Client: A tryptophan stands out in this site on the target, the SusE outer membrane protein from Sphingobacterium. How does the 85-residue minibinder meet it?

Target: MNKLVYYLLFFLLITSCADFIEYPLEKETVELKAPADDLSTRDSVITFWWNTHQDAKYYRIQIVSPSFENSAQLIVDSLVDKNQFQIQLNQGVYQWQARPENDGSVGLFQERRTLRIIK

Starting binder: NNGELLRFLLIPRKLKSGFYTIRVINKQTGESKLFYFSKKDFEEALAEEQERPQLAAEFFDEDAEAEVEVVYQPEVDESEEEEEQ

Modelled complex:
Amino acid sequence: MNKLVYYLLFFLLITSCADFIEYPLEKETVELKAPADDLSTRDSVITFWWNTHQDAKYYRIQIVSPSFENSAQLIVDSLVDKNQFQIQLNQGVYQWQARPENDGSVGLFQERRTLRIIK
Amino acid sequence: NNGELLRFLLIPRKLKSGFYTIRVINKQTGESKLFYFSKKDFEEALAEEQERPQLAAEFFDEDAEAEVEVVYQPEVDESEEEEEQ
């Protein structure tokens, strides 16, 4: 009569999965801080900065050129564990955005900011 | 270069509103990073001078000694212009 043993093993597997669901981020965003929207700069090394979210383990940053709407070239689509990202960009026009993520969910992109690197 | 001068004369008003240029410096290594803030973002992030070294250190290491330099601050004469909406 080992049906109880099967139920106990099955119960252990089920409870492990249910207890490890992380906070759902599906409605969450991060606030972008720098660079300011519509910046034009001769500085080609740009550090992107956004607010942390307490339930995020990661952030996805995306940088496209010239924009998300118009034949965008994807420059960056990276998952990072800090609230910053630094890259050297060629002369051009870019848009960027970030969202919070954790192992169980991904948040929302909200603000898009435009950046121009000039000679 | 004349073309660039003419282009500067036609620069959008957002460029004239100015941005804060902030340098965050690791005092131990001399490494620095530049950030370009709107007035709103600067006031939300860096207005409290006592908190600036701690916030700046987060870009390098928790153990880092950092400082914030305001490289450029736009002229602040808020009394005459209502913000153009």
């Amino acid at each position: 009569m080992n049906k109880l043993v099967y139920y106990l093993l099955f119960f252990l597997l089920i409870t492990s999965c249910a207890d490890f669901i992380e906070y759902p981020l599906e409605k969450e965003t991060v606030e972008l801080k720098a660079p300011a929207d519509d910046l034009s700069t001769r500085d080609s090394v740009i550090t992107f900065w956004w607010n942390t979210h307490q339930d995020a383990k990661y952030y996805r940053i995306q940088i496209v050129s010239p924009s998300f709407e118009n034949s965008a070239q994807l420059i960056v689509d990276s998952l990072v564990d800090k609230n910053q990202f630094q890259i050297q960009l060629n002369q051009g026009v870019y848009q960027w955005q970030a969202r919070p993520e954790n192992d169980g969910s991904v948040g929302l992109f909200q603000e898009r900011r435009t950046l121009r690197i000039i000679k | 270069n004349n073309g660039e001068l003419l282009r500067f004369l036609l620069i959008p008003r957002k460029l004239k509103s100015g941005f804060y240029t902030i340098r965050v410096i690791n005092k131990q290594t001399g490494e620095s990073k530049l950030f370009y803030f709107s007035k709103k973002d600067f006031e939300e992030a860096l207005a409290e001078e006592q908190e600036r070294p701690q916030l700046a250190a987060e870009f390098f290491d928790e153990d880092a000694e950092a400082e914030v330099e305001v490289v450029y601050q736009p002229e602040v004469d808020e009394s005459e212009e209502e913000e153009e909406q």

Consultant: Binder Phe35 and Phe37, in strand 3, and Phe59, in helix 2, gather around that residue, target Trp49. However plausible, all structures and binding effects here are computed, not measured.

Client: What would you expect from binder Phe37 to Glu with Phe59 to Gln?

Consultant: Expect much weaker binding. Both rings lie against target Trp49, and the mutant has no reliable placement. Polar replacements probably suit that large ring poorly, though their effects cannot be separated.

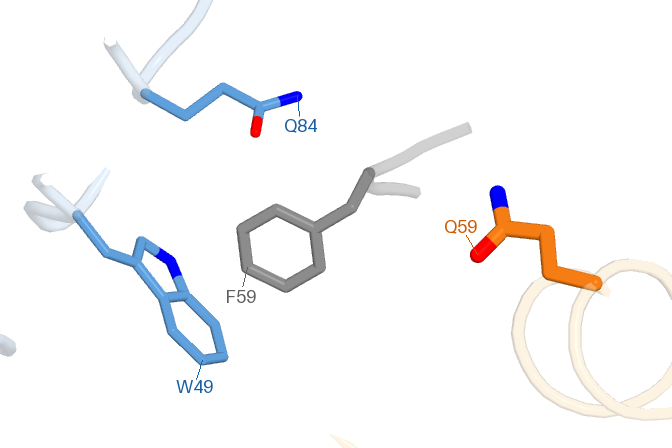
Binder Phe59 to Gln near target Trp49 and Gln84, with the old side chain gray, the new orange and target residues blue. Each close-up shows one of several predicted models, with close polar atoms joined by dashes; a bond that most other predictions lack is treated as absent in the text.

Client: Is binder Lys33 to Glu with Phe37 to Tyr an upgrade or a downgrade?

Consultant: A large predicted downgrade, with no dependable bound structure. Binder Lys33 only grazes the target, while Phe37 covers target Ala34 and Trp49. Burying a hydroxyl may be costly, but so may reversing the charge.

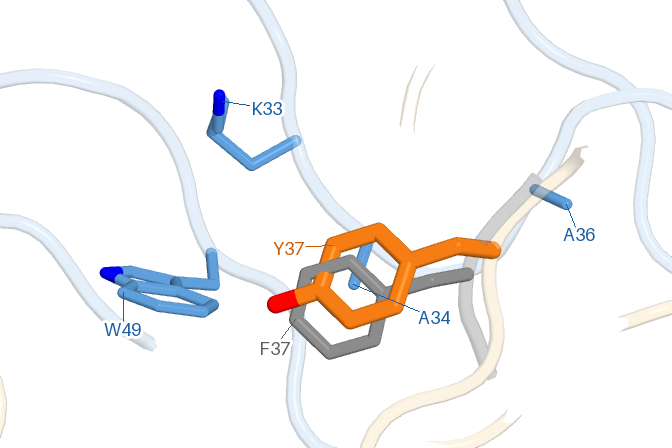
Binder Phe37 to Tyr near target Lys33, Ala34, Ala36 and Trp49.

Client: Does binder Tyr36 to Thr with Phe37 to Tyr compromise binding?

Consultant: Yes, severely, the predictions say. Binder Tyr36 pairs its backbone with target Ala36, touches Leu39 and hydrogen-bonds to Asp43; the mutant's contacts are uncertain. Tyr37 is again a suspect, but is not isolated.

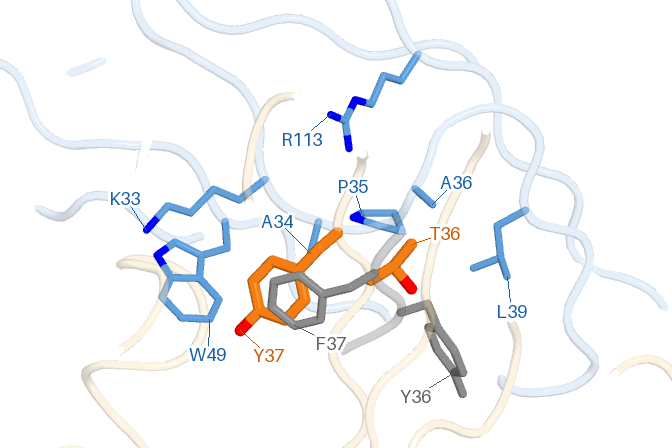
Binder Tyr36 to Thr and Phe37 to Tyr near target Ala34, Ala36, Leu39 and Trp49.

Client: What would you expect from binder Arg7 to Gln, Lys33 to Ala, Leu34 to Arg and Ala45 to Glu?

Consultant: Expect roughly unchanged binding. The first three positions have little or no contact before or after. Position 45 leaves target Lys33 and the binder shifts, losing a salt bridge to target Arg113 but moving its acids away from target Glu31. Those effects may cancel. The start remains the working design.

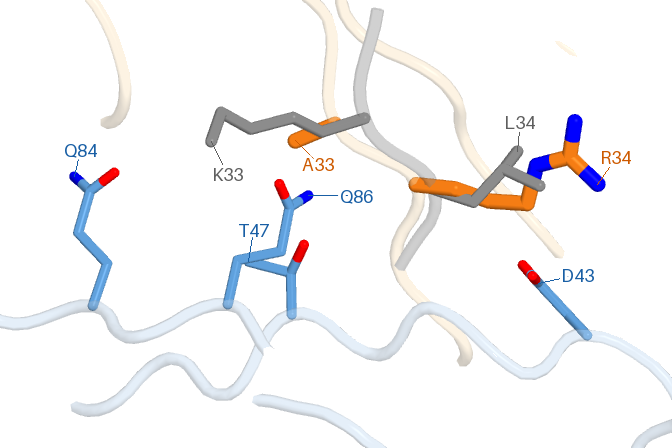
Binder Lys33 to Ala and Leu34 to Arg near target Asp43, Thr47, Gln84 and Gln86.

Client: Is binder Asp41 to Arg an upgrade or a downgrade?

Consultant: A large computed downgrade, with no settled placement. Asp41, in helix 1, forms the salt bridge with target Arg113. Arginine probably turns that attraction into repulsion, outweighing any benefit near target Glu31.

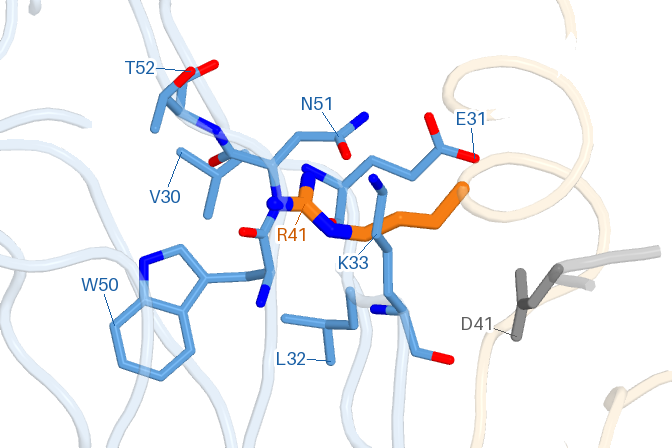
Binder Asp41 to Arg near target Glu31, Leu32 and Lys33.

Client: Does binder Leu6 to Lys compromise binding?

Consultant: Yes, the predicted loss is large, and no clear complex emerges. Leu6, in strand 1, has no lasting target contact, so contacts cannot explain it. A charge there might disturb the binder's fold.

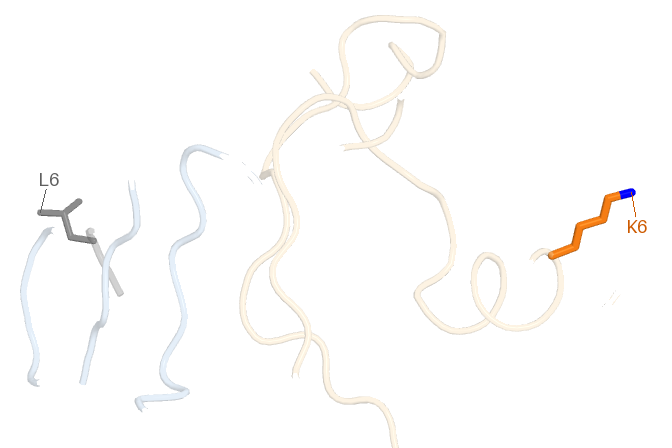
Binder Leu6 to Lys, with no target residue close enough to draw.

Client: What should I expect from binder Lys14 to His, Phe19 to Arg, Glu44 to Ser and Phe59 to Thr?

Consultant: Expect far weaker binding, with the arrangement unresolved. Binder Lys14 makes no steady contact, and Glu44 sits near target Glu31. Likelier causes are the lost rings: Phe19, in strand 2, covers target Ala36 and Leu39, and Phe59 covers target Trp49.

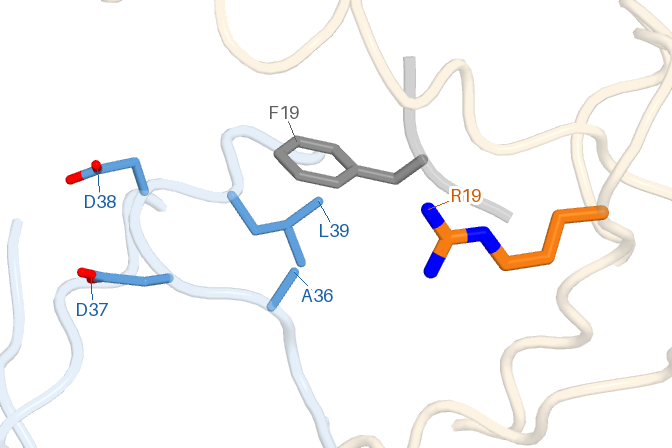
Binder Phe19 to Arg near target Ala36, Asp37, Asp38 and Leu39.

Client: Is binder Phe35 to Leu an upgrade or a downgrade?

Consultant: A predicted upgrade, and the new working design. Leucine keeps the contacts with target Ala34, Thr47 and Trp49. The binder shifts, and its Glu58 gains hydrogen bonds to target Trp49 and Asn83, perhaps because the smaller side chain leaves room to settle.

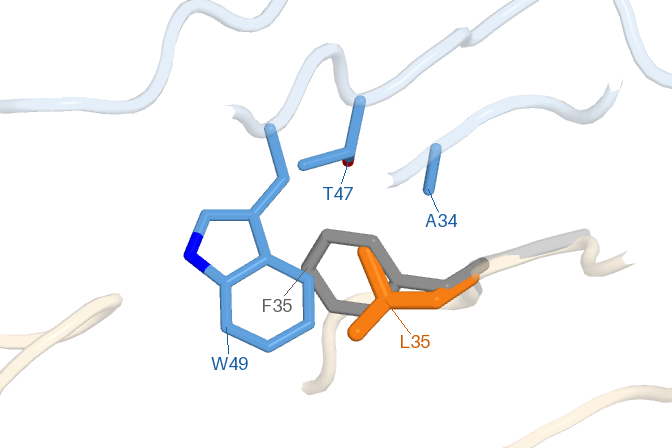
Binder Phe35 to Leu near target Ala34, Thr47 and Trp49.

Client: Do binder Leu35 to Phe, Ser38 to Asn, Glu49 to Leu and Leu55 to Ile compromise binding?

Consultant: No, they give a large predicted improvement, and all carry forward. Binder Leu49 reaches target Trp49, where glutamate had no steady contact, and binder Ala45 joins it. Positions 35 and 38 keep their contacts, Ile55 loosens from the tryptophan, and Glu58 loses its hydrogen bond to it. Nonpolar cover from helix 1 may explain the gain, though no mutation is isolated.

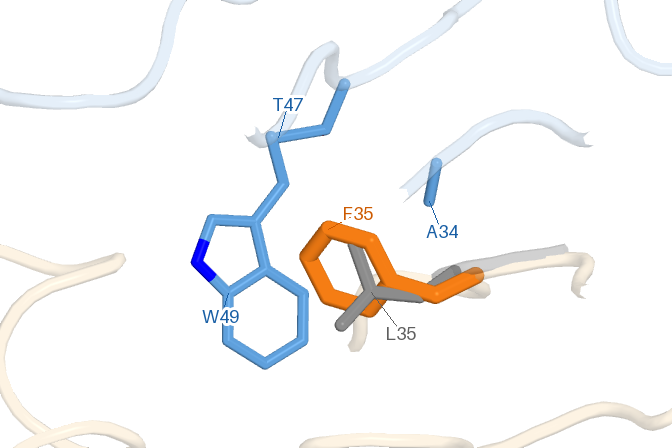
Binder Leu35 to Phe near target Ala34, Thr47 and Trp49.

Client: What would you expect from binder Phe19 to Leu, Phe35 to Lys, Glu44 to Leu and Phe60 to Tyr?

Consultant: Expect much weaker binding, with no trustworthy placement. Lysine puts a charge where binder Phe35 meets target Ala34, Thr47 and Trp49. Burying it is probably costly, though the other mutations may contribute.

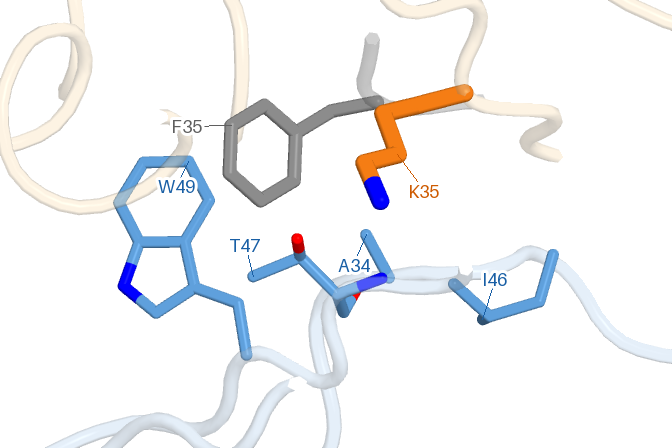
Binder Phe35 to Lys near target Ala34, Ile46, Thr47 and Trp49.

Client: Are binder Phe19 to Tyr, Leu34 to Ala, Phe37 to Asp and Ala45 to Thr together an upgrade or a downgrade?

Consultant: A steep predicted downgrade, leaving the new contacts unknown. Binder Phe37 and Ala45 both touch target Trp49. Among the four mutations, replacing a ring with a short acid looks most disruptive.

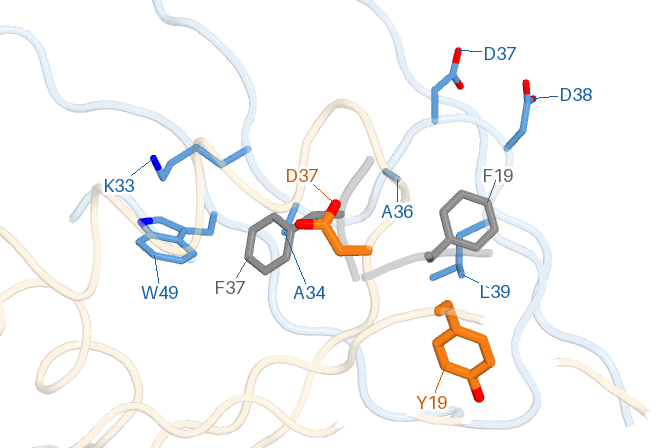
Binder Phe19 to Tyr and Phe37 to Asp near target Ala34, Ala36, Leu39 and Trp49.

Client: Do binder Phe35 to Tyr, Asn38 to Ile, Leu49 to Met and Phe59 to Pro compromise binding?

Consultant: Yes, heavily, as modelled, and no reliable complex appears. Binder positions 35, 49 and 59 all border target Trp49, so its cover may be upset. Proline could also distort helix 2.

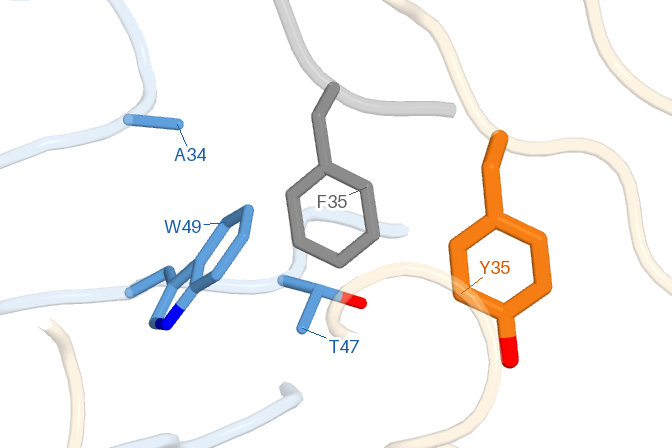
Binder Phe35 to Tyr near target Ala34, Thr47 and Trp49.

Client: What should I expect from binder Phe19 to Leu, Tyr36 to Trp, Asp41 to Glu and Phe59 to Leu?

Consultant: Expect roughly unchanged binding, so the working design stays. Both leucines keep the rings' partners, binder Trp36 retains the backbone bond while spreading onto target Pro35 and Ile46, and Glu41 still pairs with target Arg113. Binder Ala45 and Leu49 leave target Trp49 as Ile55 meets it. Conserving each position's chemistry seems sufficient here.

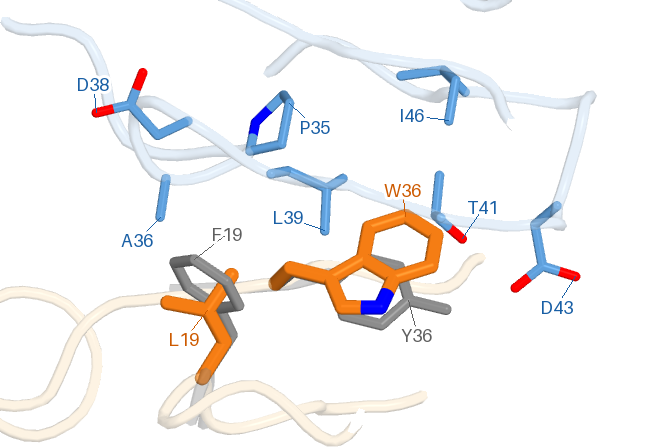
Binder Tyr36 to Trp and Phe19 to Leu near target Pro35, Ala36, Leu39 and Ile46.

Client: Is binder Glu4 to Ile with Tyr72 to Leu an upgrade or a downgrade?

Consultant: A predicted downgrade. These positions, in a loop and strand 4, hold no steady target contact before or after, so the interface offers no explanation.

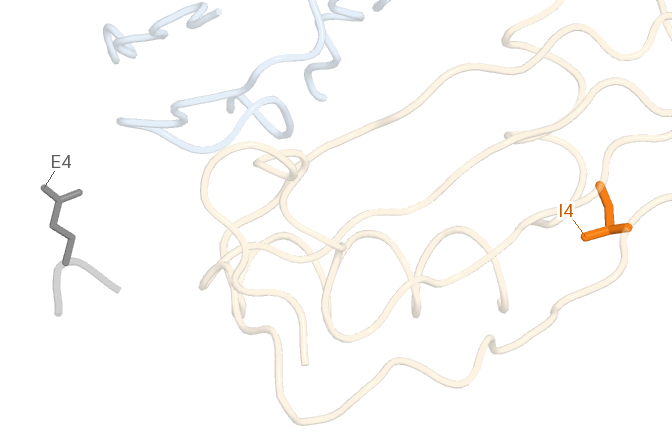
Binder Glu4 to Ile, with no target residue close enough to draw.

Client: Do binder Phe19 to Arg, Glu44 to His, Leu49 to Pro and Phe59 to Ser compromise binding?

Consultant: Yes, the computed loss is large, and the placement is uncertain. The mutant probably loses nonpolar cover over target Leu39 and Trp49, and proline may kink helix 1.

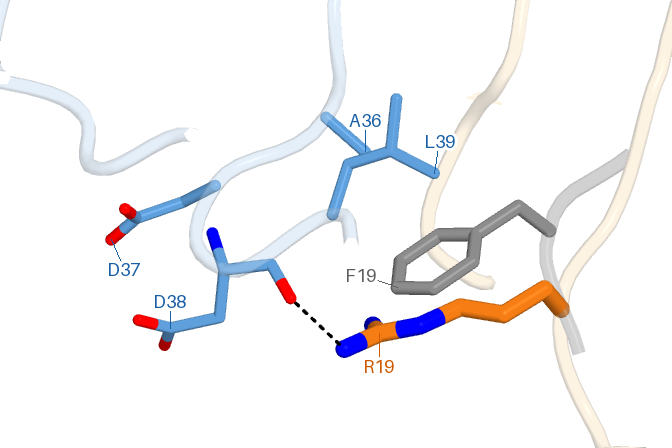
Binder Phe19 to Arg near target Ala36, Asp37, Asp38 and Leu39.

Client: What would you expect from binder Pro12 to Val with Ala47 to Lys?

Consultant: Expect stronger binding, probably, and both carry forward. Neither position, in strand 1 or helix 1, steadily touches the target before or after. Elsewhere, binder Lys40 gains a salt bridge with target Glu31, though Asp41 also nears that acid, and binder Ile55 closes onto target Trp49. The effect seems indirect; valine generally suits strands better than proline.

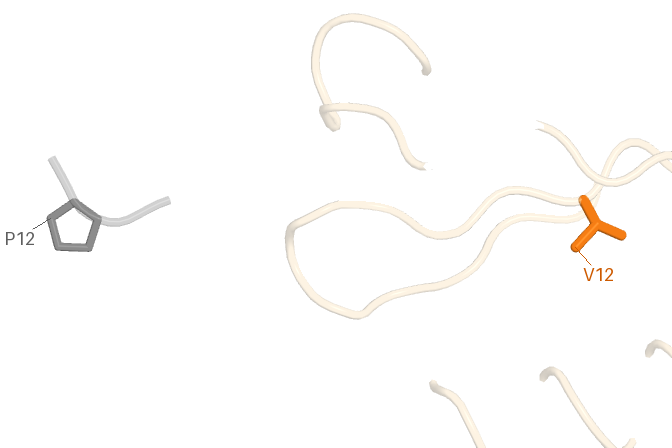
Binder Pro12 to Val, with no target residue close enough to draw.

Client: Which design is best overall?

Consultant: That one, predicted to be far better than the start. It carries Pro12 to Val, Ser38 to Asn, Ala47 to Lys, Glu49 to Leu and Leu55 to Ile.

Final binder: NNGELLRFLLIVRKLKSGFYTIRVINKQTGESKLFYFNKKDFEEALKELQERPQIAAEFFDEDAEAEVEVVYQPEVDESEEEEEQ

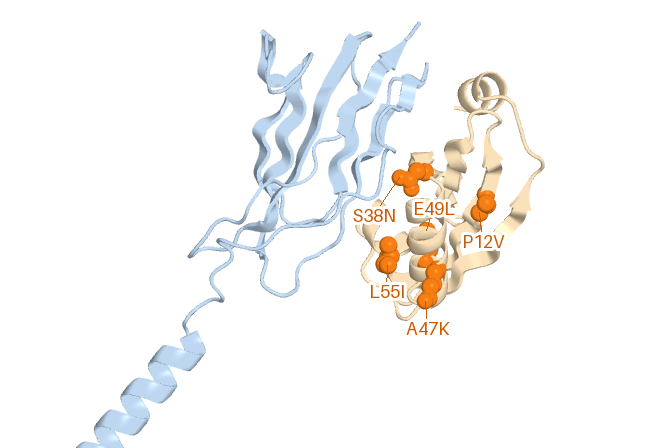
The final complex, with the target pale blue, the binder pale orange and side chains changed from the start as orange spheres.

Client: What does this target want from a binder?

Consultant: The predictions favor nonpolar cover around target Trp49, from binder positions 35, 37 and 59, supported by 45, 49 and 55. Keep Phe at 37, and Phe or Leu at 35 and 59; Leu35 does better in the only direct comparison. Binder position 19 suits Phe or Leu against target Ala36 and Leu39, and 36 suits Tyr or Trp with its backbone bond intact. Position 41 wants an acid facing target Arg113.

They disfavor a positive charge at binder position 41 or 6. They also disfavor polar or charged groups in the nonpolar patches and prolines in the contacting helices, though that evidence comes from combined mutations.